Biochemist: What is the target, and where does the binder sit?

Structural biologist: It is a bacterial plasmid stabilization protein. The binder, a nanobody, covers a mostly helical surface with a short stretch of strand, where hydrophobic side chains lie among charged ones. All structures and outcomes here are computed, and none has been measured.

Biochemist: The target sequence is: MPAYKVSITSAAERDIDESVKYICRDNTAAADKWLREILDRIAFLEKFPARAPRIPEFSAVGEDYRHLVFRNHRIVFRIKGKAVIVMRVVHSARLLELDEHRE

The starting nanobody, numbered sequentially along its chain, is: QVQLVESGGGLVQAGGSLRLSCAASGSISSIYSTGWYRQAPGKQRDFLAVIFRRGNTLYADSVKGRFTISRDNAKNTAYLQMNSLKVEDTAVYYCAAQVLSSGRSEYWGQGTQVTVSS

Predicted complex (target, then binder):
Amino acid sequence: MPAYKVSITSAAERDIDESVKYICRDNTAAADKWLREILDRIAFLEKFPARAPRIPEFSAVGEDYRHLVFRNHRIVFRIKGKAVIVMRVVHSARLLELDEHRE
Amino acid sequence: QVQLVESGGGLVQAGGSLRLSCAASGSISSIYSTGWYRQAPGKQRDFLAVIFRRGNTLYADSVKGRFTISRDNAKNTAYLQMNSLKVEDTAVYYCAAQVLSSGRSEYWGQGTQVTVSS
Repeated sequence: MPAYKVSITSAAERDIDESVKYICRDNTAAADKWLREILDRIAFLEKFPARAPRIPEFSAVGEDYRHLVFRNHRIVFRIKGKAVIVMRVVHSARLLELDEHRE
Repeated sequence: QVQLVESGGGLVQAGGSLRLSCAASGSISSIYSTGWYRQAPGKQRDFLAVIFRRGNTLYADSVKGRFTISRDNAKNTAYLQMNSLKVEDTAVYYCAAQVLSSGRSEYWGQGTQVTVSS
């Protein structure tokens, strides 16, 4: 079964940098560990990325947006052909706040 | 794939300085971050510093102010400048790269010994 090619947007890269900075305020070793683990999880999206749930509100016609939660962060990615493009990496509480404002 | 080779370790007196190098080769365009770690005998491996491809850096509290991580992109080499060395800094120092690619996300060098004498 062919593997997907995984890449990351500038926005997602900035998200990762900001999360590392946030965690580092309390524990630099924890920030390093989180970074290593999140990058490992992203790299493994090459396998079965379509098993992750779709995000209906981000999925326009012809768009395939999905997400998964890892280490209190939500990895938002798009599947396009044989590519997985990580679009955002946001703290899970931010997505819960969006659900609270659904009107 | 990425290969990392550390150099610059050795014996130094307390209060002295050393500069470690981590030369990267292979698929270097995929490197997201390069970090330095150390492991003393009988202890767990400790994080020291990391530099991201965007240029930002982080330091462990234990070395902040004494150690500086930097990178020379023309040589594909990261450096750890270690000043005001203490006997407690004696360890094997490792560099590691985190890569954004399918599959393997992490590569390590073989390590270089730093010994700080009193």

Each candidate is compared with the incumbent, the best design so far. What happens with aspartate in place of Asn56 in CDR2, plus leucine in place of Ser102 and arginine in place of Ser105 in CDR3?

Structural biologist: That candidate scores far below the starting design. Ser102 hydrogen-bonds to the target backbone at Tyr4 and Val6, whereas leucine only rests against Val6. Arg105 trades a hydrogen bond to target Asp40 for a salt bridge, and Asp56 grazes target Lys21. The binder's Gly103 also loses its hydrogen bond to target Glu46. The lost bonds may matter, but no single substitution can be blamed.

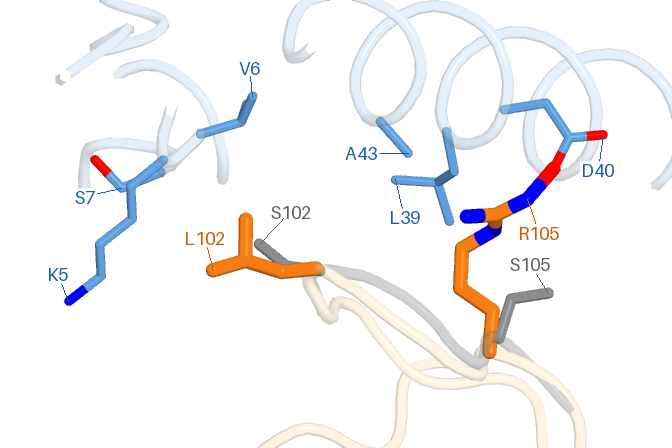
Arginine in place of Ser105 and leucine in place of Ser102 near target Asp40 and Val6, with the old binder overlaid on the new pose, old side chains gray, new ones orange and target residues blue. In every panel, a dashed line is a polar contact in that particular model; a bond that most other predictions lack is treated as absent in the text.

Biochemist: What about histidine in place of Asn56, tryptophan in place of Gln98 in CDR3 and glutamine in place of Ser102?

Structural biologist: Predicted binding is reduced. His56 reaches target Lys21, and Trp98 lies against target Arg36 and Leu39 as the glutamine does. Gln102 gives up serine's bonds to the target backbone and only brushes Glu46, a possible cost that cannot be separated from the other changes.

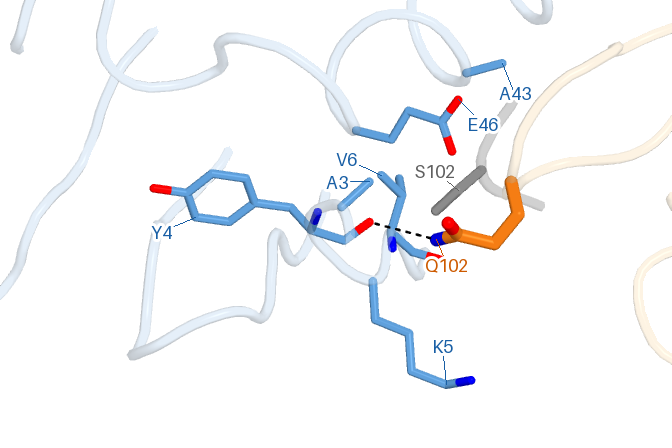
Glutamine in place of Ser102, with target Tyr4, Val6 and Glu46.

Biochemist: And tryptophan in place of Tyr32 in CDR1, leucine in place of Phe52 in CDR2 and arginine in place of Ser102?

Structural biologist: This ranks better and becomes the incumbent. Trp32 keeps target Glu13 and Leu39 and gains Ile8, but loses Ile16, Leu35 and a hydrogen bond to Asp17. Leu52 holds on to target Leu35 and releases Val20. Arg102 replaces serine's bonds with one from its own backbone to target Glu46, so those bonds are evidently dispensable here. The contacts do not reveal which substitution helps.

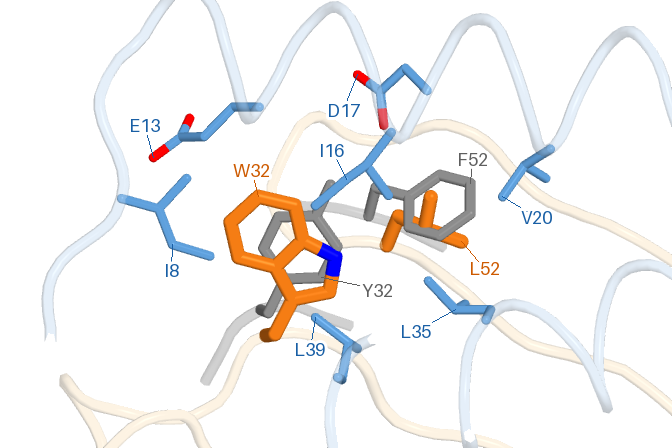
Tryptophan in place of Tyr32 and leucine in place of Phe52, with target Ile8, Ile16, Leu35 and Leu39.

Biochemist: From that incumbent, what does threonine in place of Glu106 in CDR3 do?

Structural biologist: The predicted effect is negative. Glu106 forms a salt bridge with target Arg36, while the shorter, neutral threonine has no lasting contact. The charge pair probably contributes, and a new contact between binder Arg102 and target Pro2 does not make up for it.

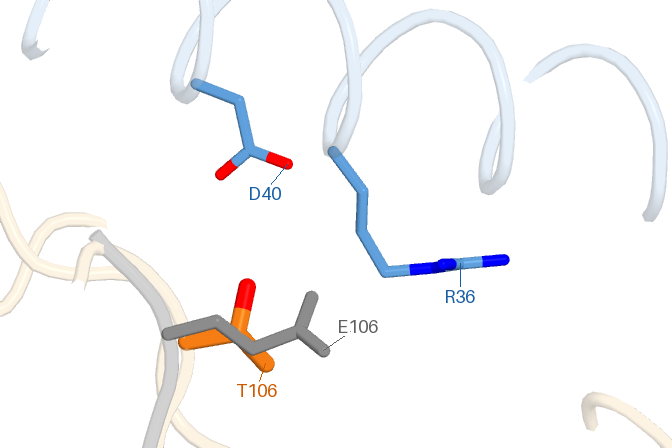
Threonine in place of Glu106, with target Arg36 and Asp40.

Biochemist: Threonine in place of Ser101, in the same loop?

Structural biologist: Predicted binding is essentially unchanged, so Ser101 stays. Either side chain only skims target Glu46, leaving the extra methyl group little to act on.

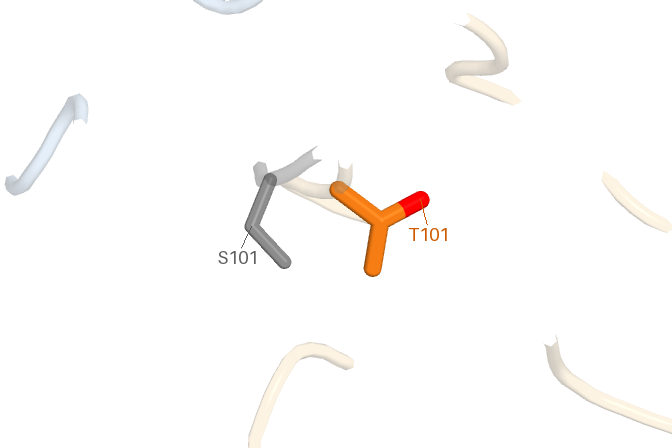
Threonine in place of Ser101, with no target residue near enough to draw.

Biochemist: How does glycine in place of Arg54 in CDR2 fare?

Structural biologist: It is expected to be a weaker binder. Arg54 lies against target Glu13 and makes a salt bridge with Asp17, while glycine hardly reaches Glu13. The arginine also sits near the like-charged target Arg14, but its favorable contacts apparently outweigh any repulsion.

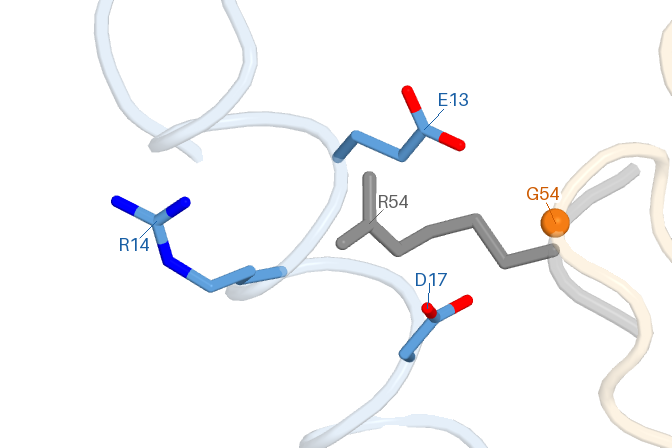
Glycine in place of Arg54, with target Glu13, Arg14 and Asp17.

Biochemist: Suppose tyrosine goes back in place of Trp32.

Structural biologist: That scores above the incumbent and is carried forward. Both rings touch target Glu13 and Leu39, but tyrosine recovers Ile16 where tryptophan favors Ile8. The smaller ring may fit this patch better. It also suggests that the earlier gain comes from Leu52, Arg102 or both.

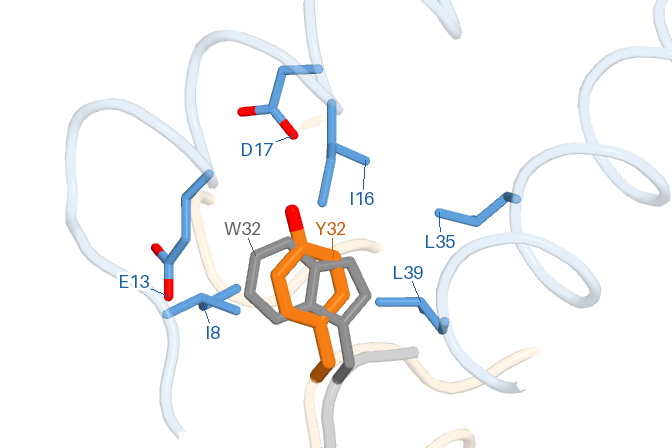
Tyrosine in place of Trp32, with target Ile8, Glu13, Ile16 and Leu39.

Biochemist: Now glycine in place of Arg54, with serine in place of Arg102 and lysine in place of Gly103?

Structural biologist: The combination ranks worse. The salt bridge to target Asp17 disappears again. Ser102 loses arginine's contact with target Ala3 and only grazes Ala43 and Glu46, while Lys103 preserves the backbone hydrogen bond to Glu46. Since Gly54 is unfavorable alone, it may account for the drop.

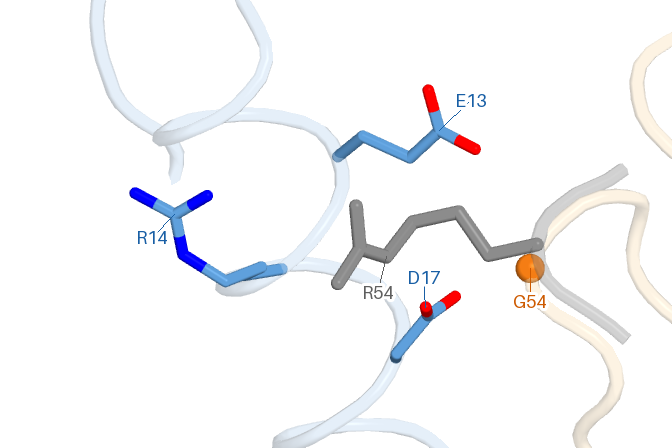
Glycine in place of Arg54, beside target Glu13, Arg14 and Asp17.

Biochemist: What of tyrosine in place of Asn56, leucine in place of Tyr59 in CDR2 and tryptophan in place of Glu106?

Structural biologist: Predicted binding is reduced. Tyr56 settles against target Val20 and Lys21, Leu59 makes a backbone hydrogen bond to target Thr28, and binder Gln98 gains hydrogen bonds. However, Trp106 touches target Arg36 without a salt bridge, and binder Tyr32 slips off Ile16. Those losses plausibly outweigh the additions.

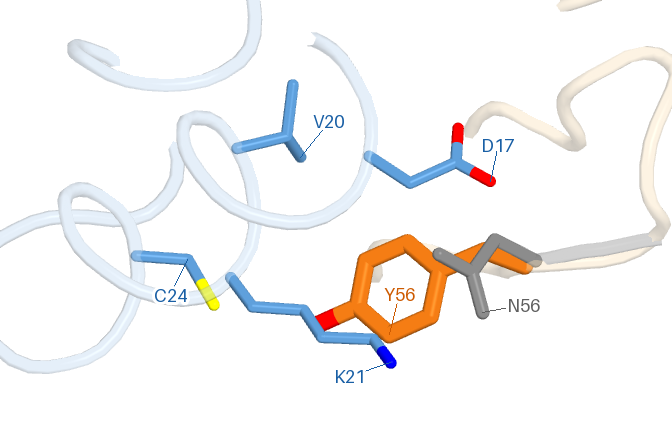
Tyrosine in place of Asn56, with target Asp17, Val20, Lys21 and Cys24.

Biochemist: And isoleucine in place of Asn56, alone?

Structural biologist: It ranks about level with the incumbent and is not kept. Isoleucine presses against target Asp17 and Lys21, which asparagine scarcely reaches. Elsewhere, binder Leu58 exchanges target Thr28 for Val20, and Arg102 leaves target Ala3, so gains and losses may cancel.

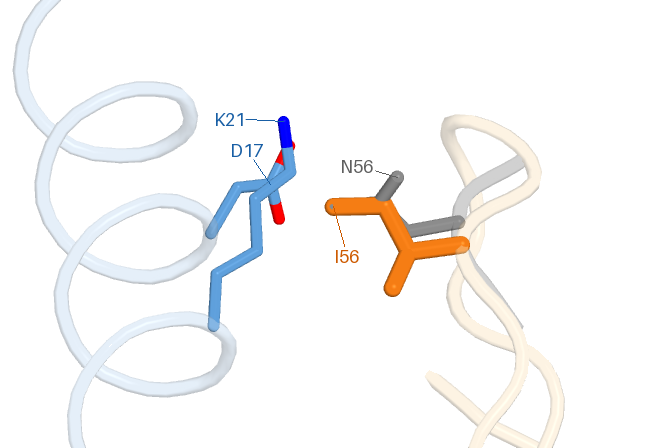
Isoleucine in place of Asn56, with target Asp17 and Lys21.

Biochemist: What does tyrosine in place of Ser33 in CDR1 do?

Structural biologist: Its predicted effect is negative. Serine sits just within reach of target Leu35 and Leu39, and tyrosine lies against both and Arg36, while binder Arg102 loses target Ala3. The added contact does not explain the result, though a large ring may crowd this spot.

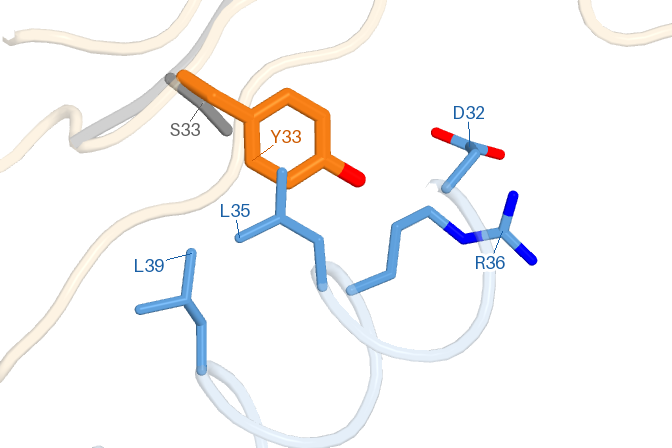
Tyrosine in place of Ser33, with target Leu35, Arg36 and Leu39.

Biochemist: Leucine in place of Gly103?

Structural biologist: The predicted effect is neutral, and glycine stays. Leu103 loses the backbone hydrogen bond to target Glu46, but neighboring Arg102 picks one up, which may compensate.

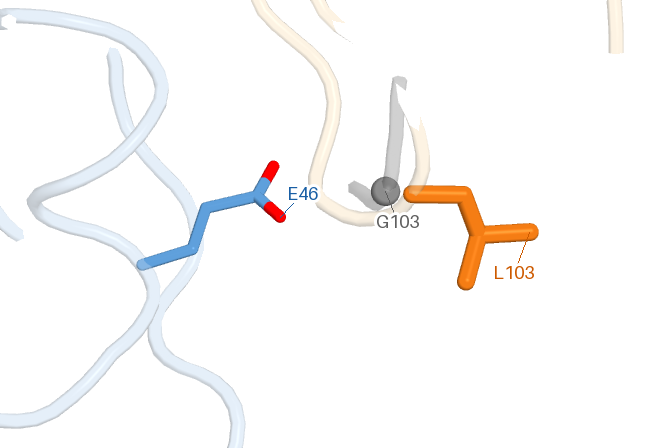
Leucine in place of Gly103, with target Glu46.

Biochemist: How about valine in place of Asn56?

Structural biologist: This candidate is expected to be a stronger binder and becomes the incumbent. Valine turns asparagine's glancing contacts with target Asp17 and Lys21 into close ones, presumably against the carbon portions of those side chains. Isoleucine reaches the same partners without benefit, so the difference may be that the smaller valine fits without costing contacts elsewhere.

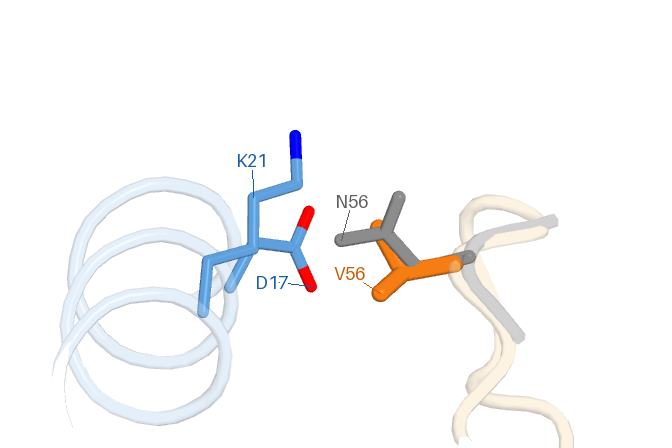
Valine in place of Asn56, with target Asp17 and Lys21.

Biochemist: With Val56 present, what does glycine in place of Arg54 do?

Structural biologist: It scores below the incumbent. The salt bridge to target Asp17 goes, along with the contacts to Glu13 and Arg14. Binder Leu52 now touches Asp17 and Tyr32 bonds to the Glu13 backbone, but Tyr32 loses target Ile8 and Val50 loses target Leu35. The neighbors seem unable to replace the arginine.

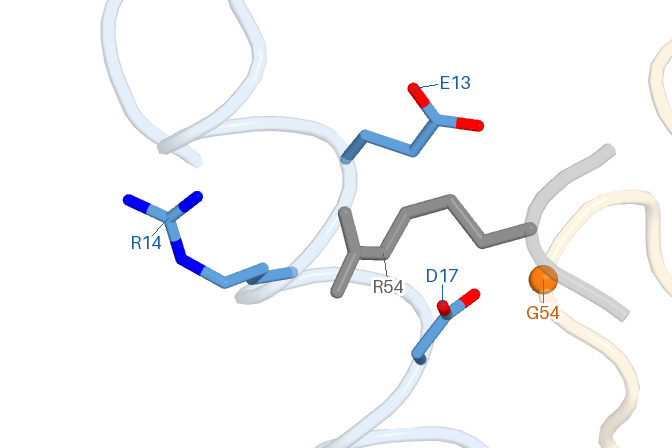
Glycine in place of Arg54, near target Glu13, Arg14 and Asp17.

Biochemist: Consider asparagine in place of Leu52, alanine in place of Gly103 and threonine in place of Glu106.

Structural biologist: That ranks far worse. Asn52 abandons target Leu35 for a hydrogen bond to Asp17, and Thr106 forfeits the salt bridge to target Arg36. Ala103 keeps its bond to target Glu46 and adds Phe44. Binder Tyr32 also loses target Ile8 and Ile16, and Val56 loses Lys21. Thr106 is already unfavorable alone, and the thinner hydrophobic contact probably adds to the cost.

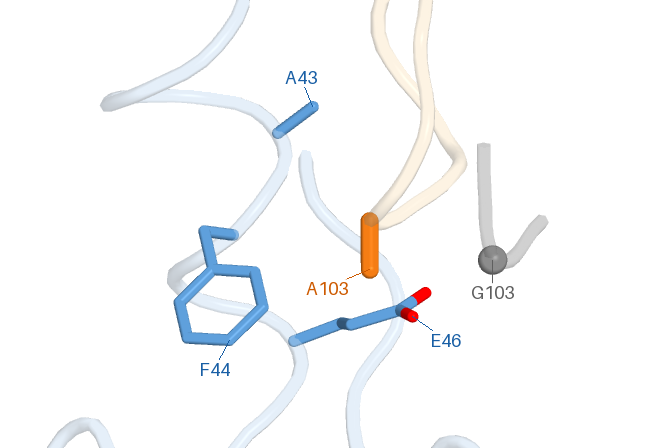
Alanine in place of Gly103, with target Ala43, Phe44 and Glu46.

Biochemist: Threonine in place of Ser105?

Structural biologist: Predicted binding barely moves, so serine remains. Threonine sits less snugly against target Asp40, and binder Val50 loses target Leu35, but the hydrogen bond to Asp40 survives. Either hydroxyl seems to serve.

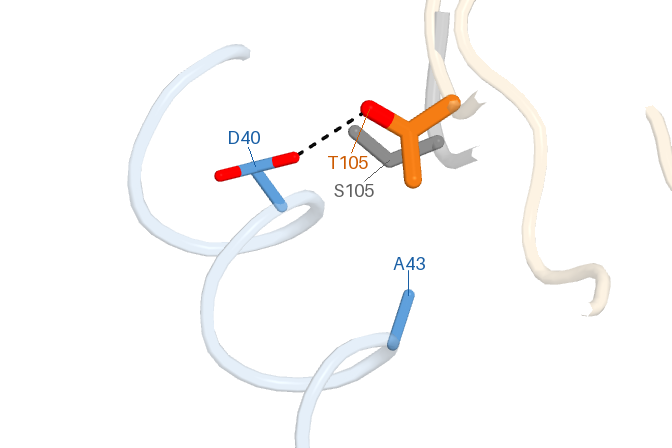
Threonine in place of Ser105, with target Asp40 and Ala43.

Biochemist: And serine in place of Arg54?

Structural biologist: The predicted effect is negative. Serine hydrogen-bonds to target Asp17, but has neither the charge for a salt bridge nor the length to lie along Glu13 and Arg14. Together with the glycine results, this suggests that arginine's charge, reach or both matter.

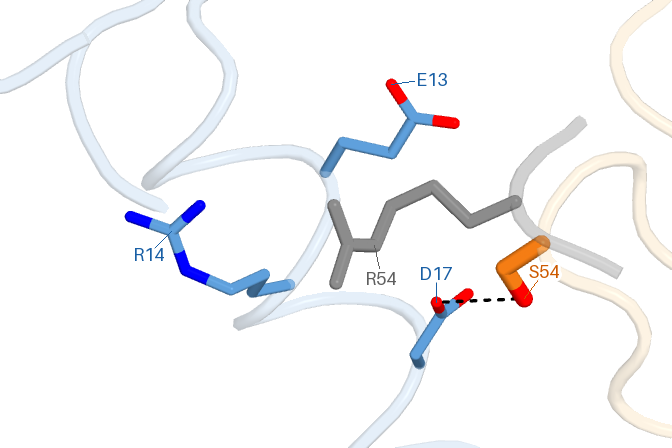
Serine in place of Arg54, with target Glu13, Arg14 and Asp17.

Biochemist: What about tyrosine in place of Ser33, with serine in place of Val99 and glycine in place of Ser101 in CDR3?

Structural biologist: It scores below the incumbent. Tyr33 meets target Leu35, Arg36 and Leu39, and hydrogen-bonds to Arg36. Ser99 loses valine's faint contact with target Ala43, while Gly101 bonds backbone to backbone with target Val6. Elsewhere, contacts are both gained and lost, giving no clear explanation, though Tyr33 is also unfavorable alone.

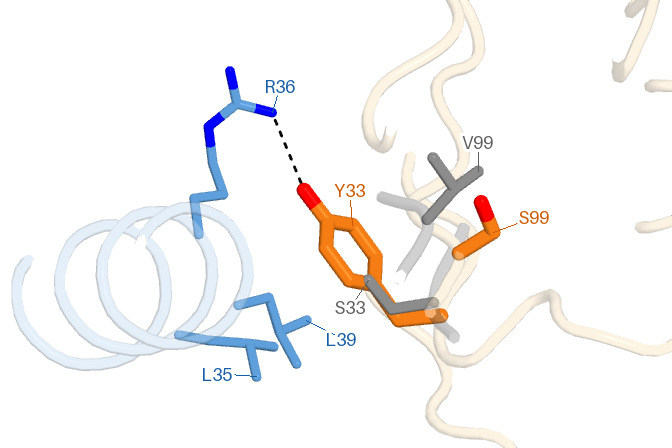
Tyrosine in place of Ser33 and serine in place of Val99, with target Leu35, Arg36 and Leu39.

Biochemist: Which design is best overall?

Structural biologist: The one with leucine in place of Phe52, valine in place of Asn56 and arginine in place of Ser102. It ranks far better than the start, and its interface is confidently predicted.

Its sequence is: QVQLVESGGGLVQAGGSLRLSCAASGSISSIYSTGWYRQAPGKQRDFLAVILRRGVTLYADSVKGRFTISRDNAKNTAYLQMNSLKVEDTAVYYCAAQVLSRGRSEYWGQGTQVTVSS

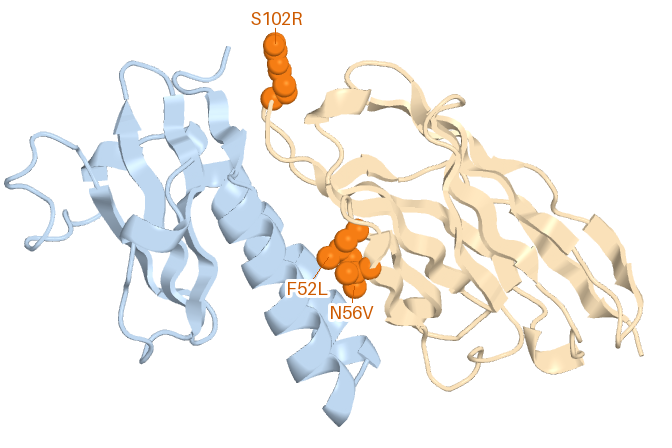
The whole final complex, with the target pale blue, the binder pale orange and side chains that differ from the start as orange spheres.

Biochemist: So what does this target want from a binder?

Structural biologist: The predictions favor hydrophobic contact of moderate size, flanked by matched charges. Binder Tyr32, preferred over tryptophan, covers target Ile8, Ile16 and Leu39. Val56 fits against target Asp17 and Lys21. Leu52 on target Leu35 and Arg102 near target Glu46 are favored as a pair, with their separate shares unknown. Arg54 should keep its salt bridge to target Asp17, and Glu106 its bridge to target Arg36. Position 105 accepts either small hydroxyl side chain facing target Asp40, and positions 101 and 103 tolerate some change.

The model also relies on binder Tyr37 and Phe47 at target Asp32, Arg53 at Glu13, Leu58 at Val20 and Leu100 at Ile8 and Ile42, although no candidate varies them. The predictions argue against short, neutral replacements at binder positions 54 and 106, against tyrosine at 33, and against assuming that more contact means a better design.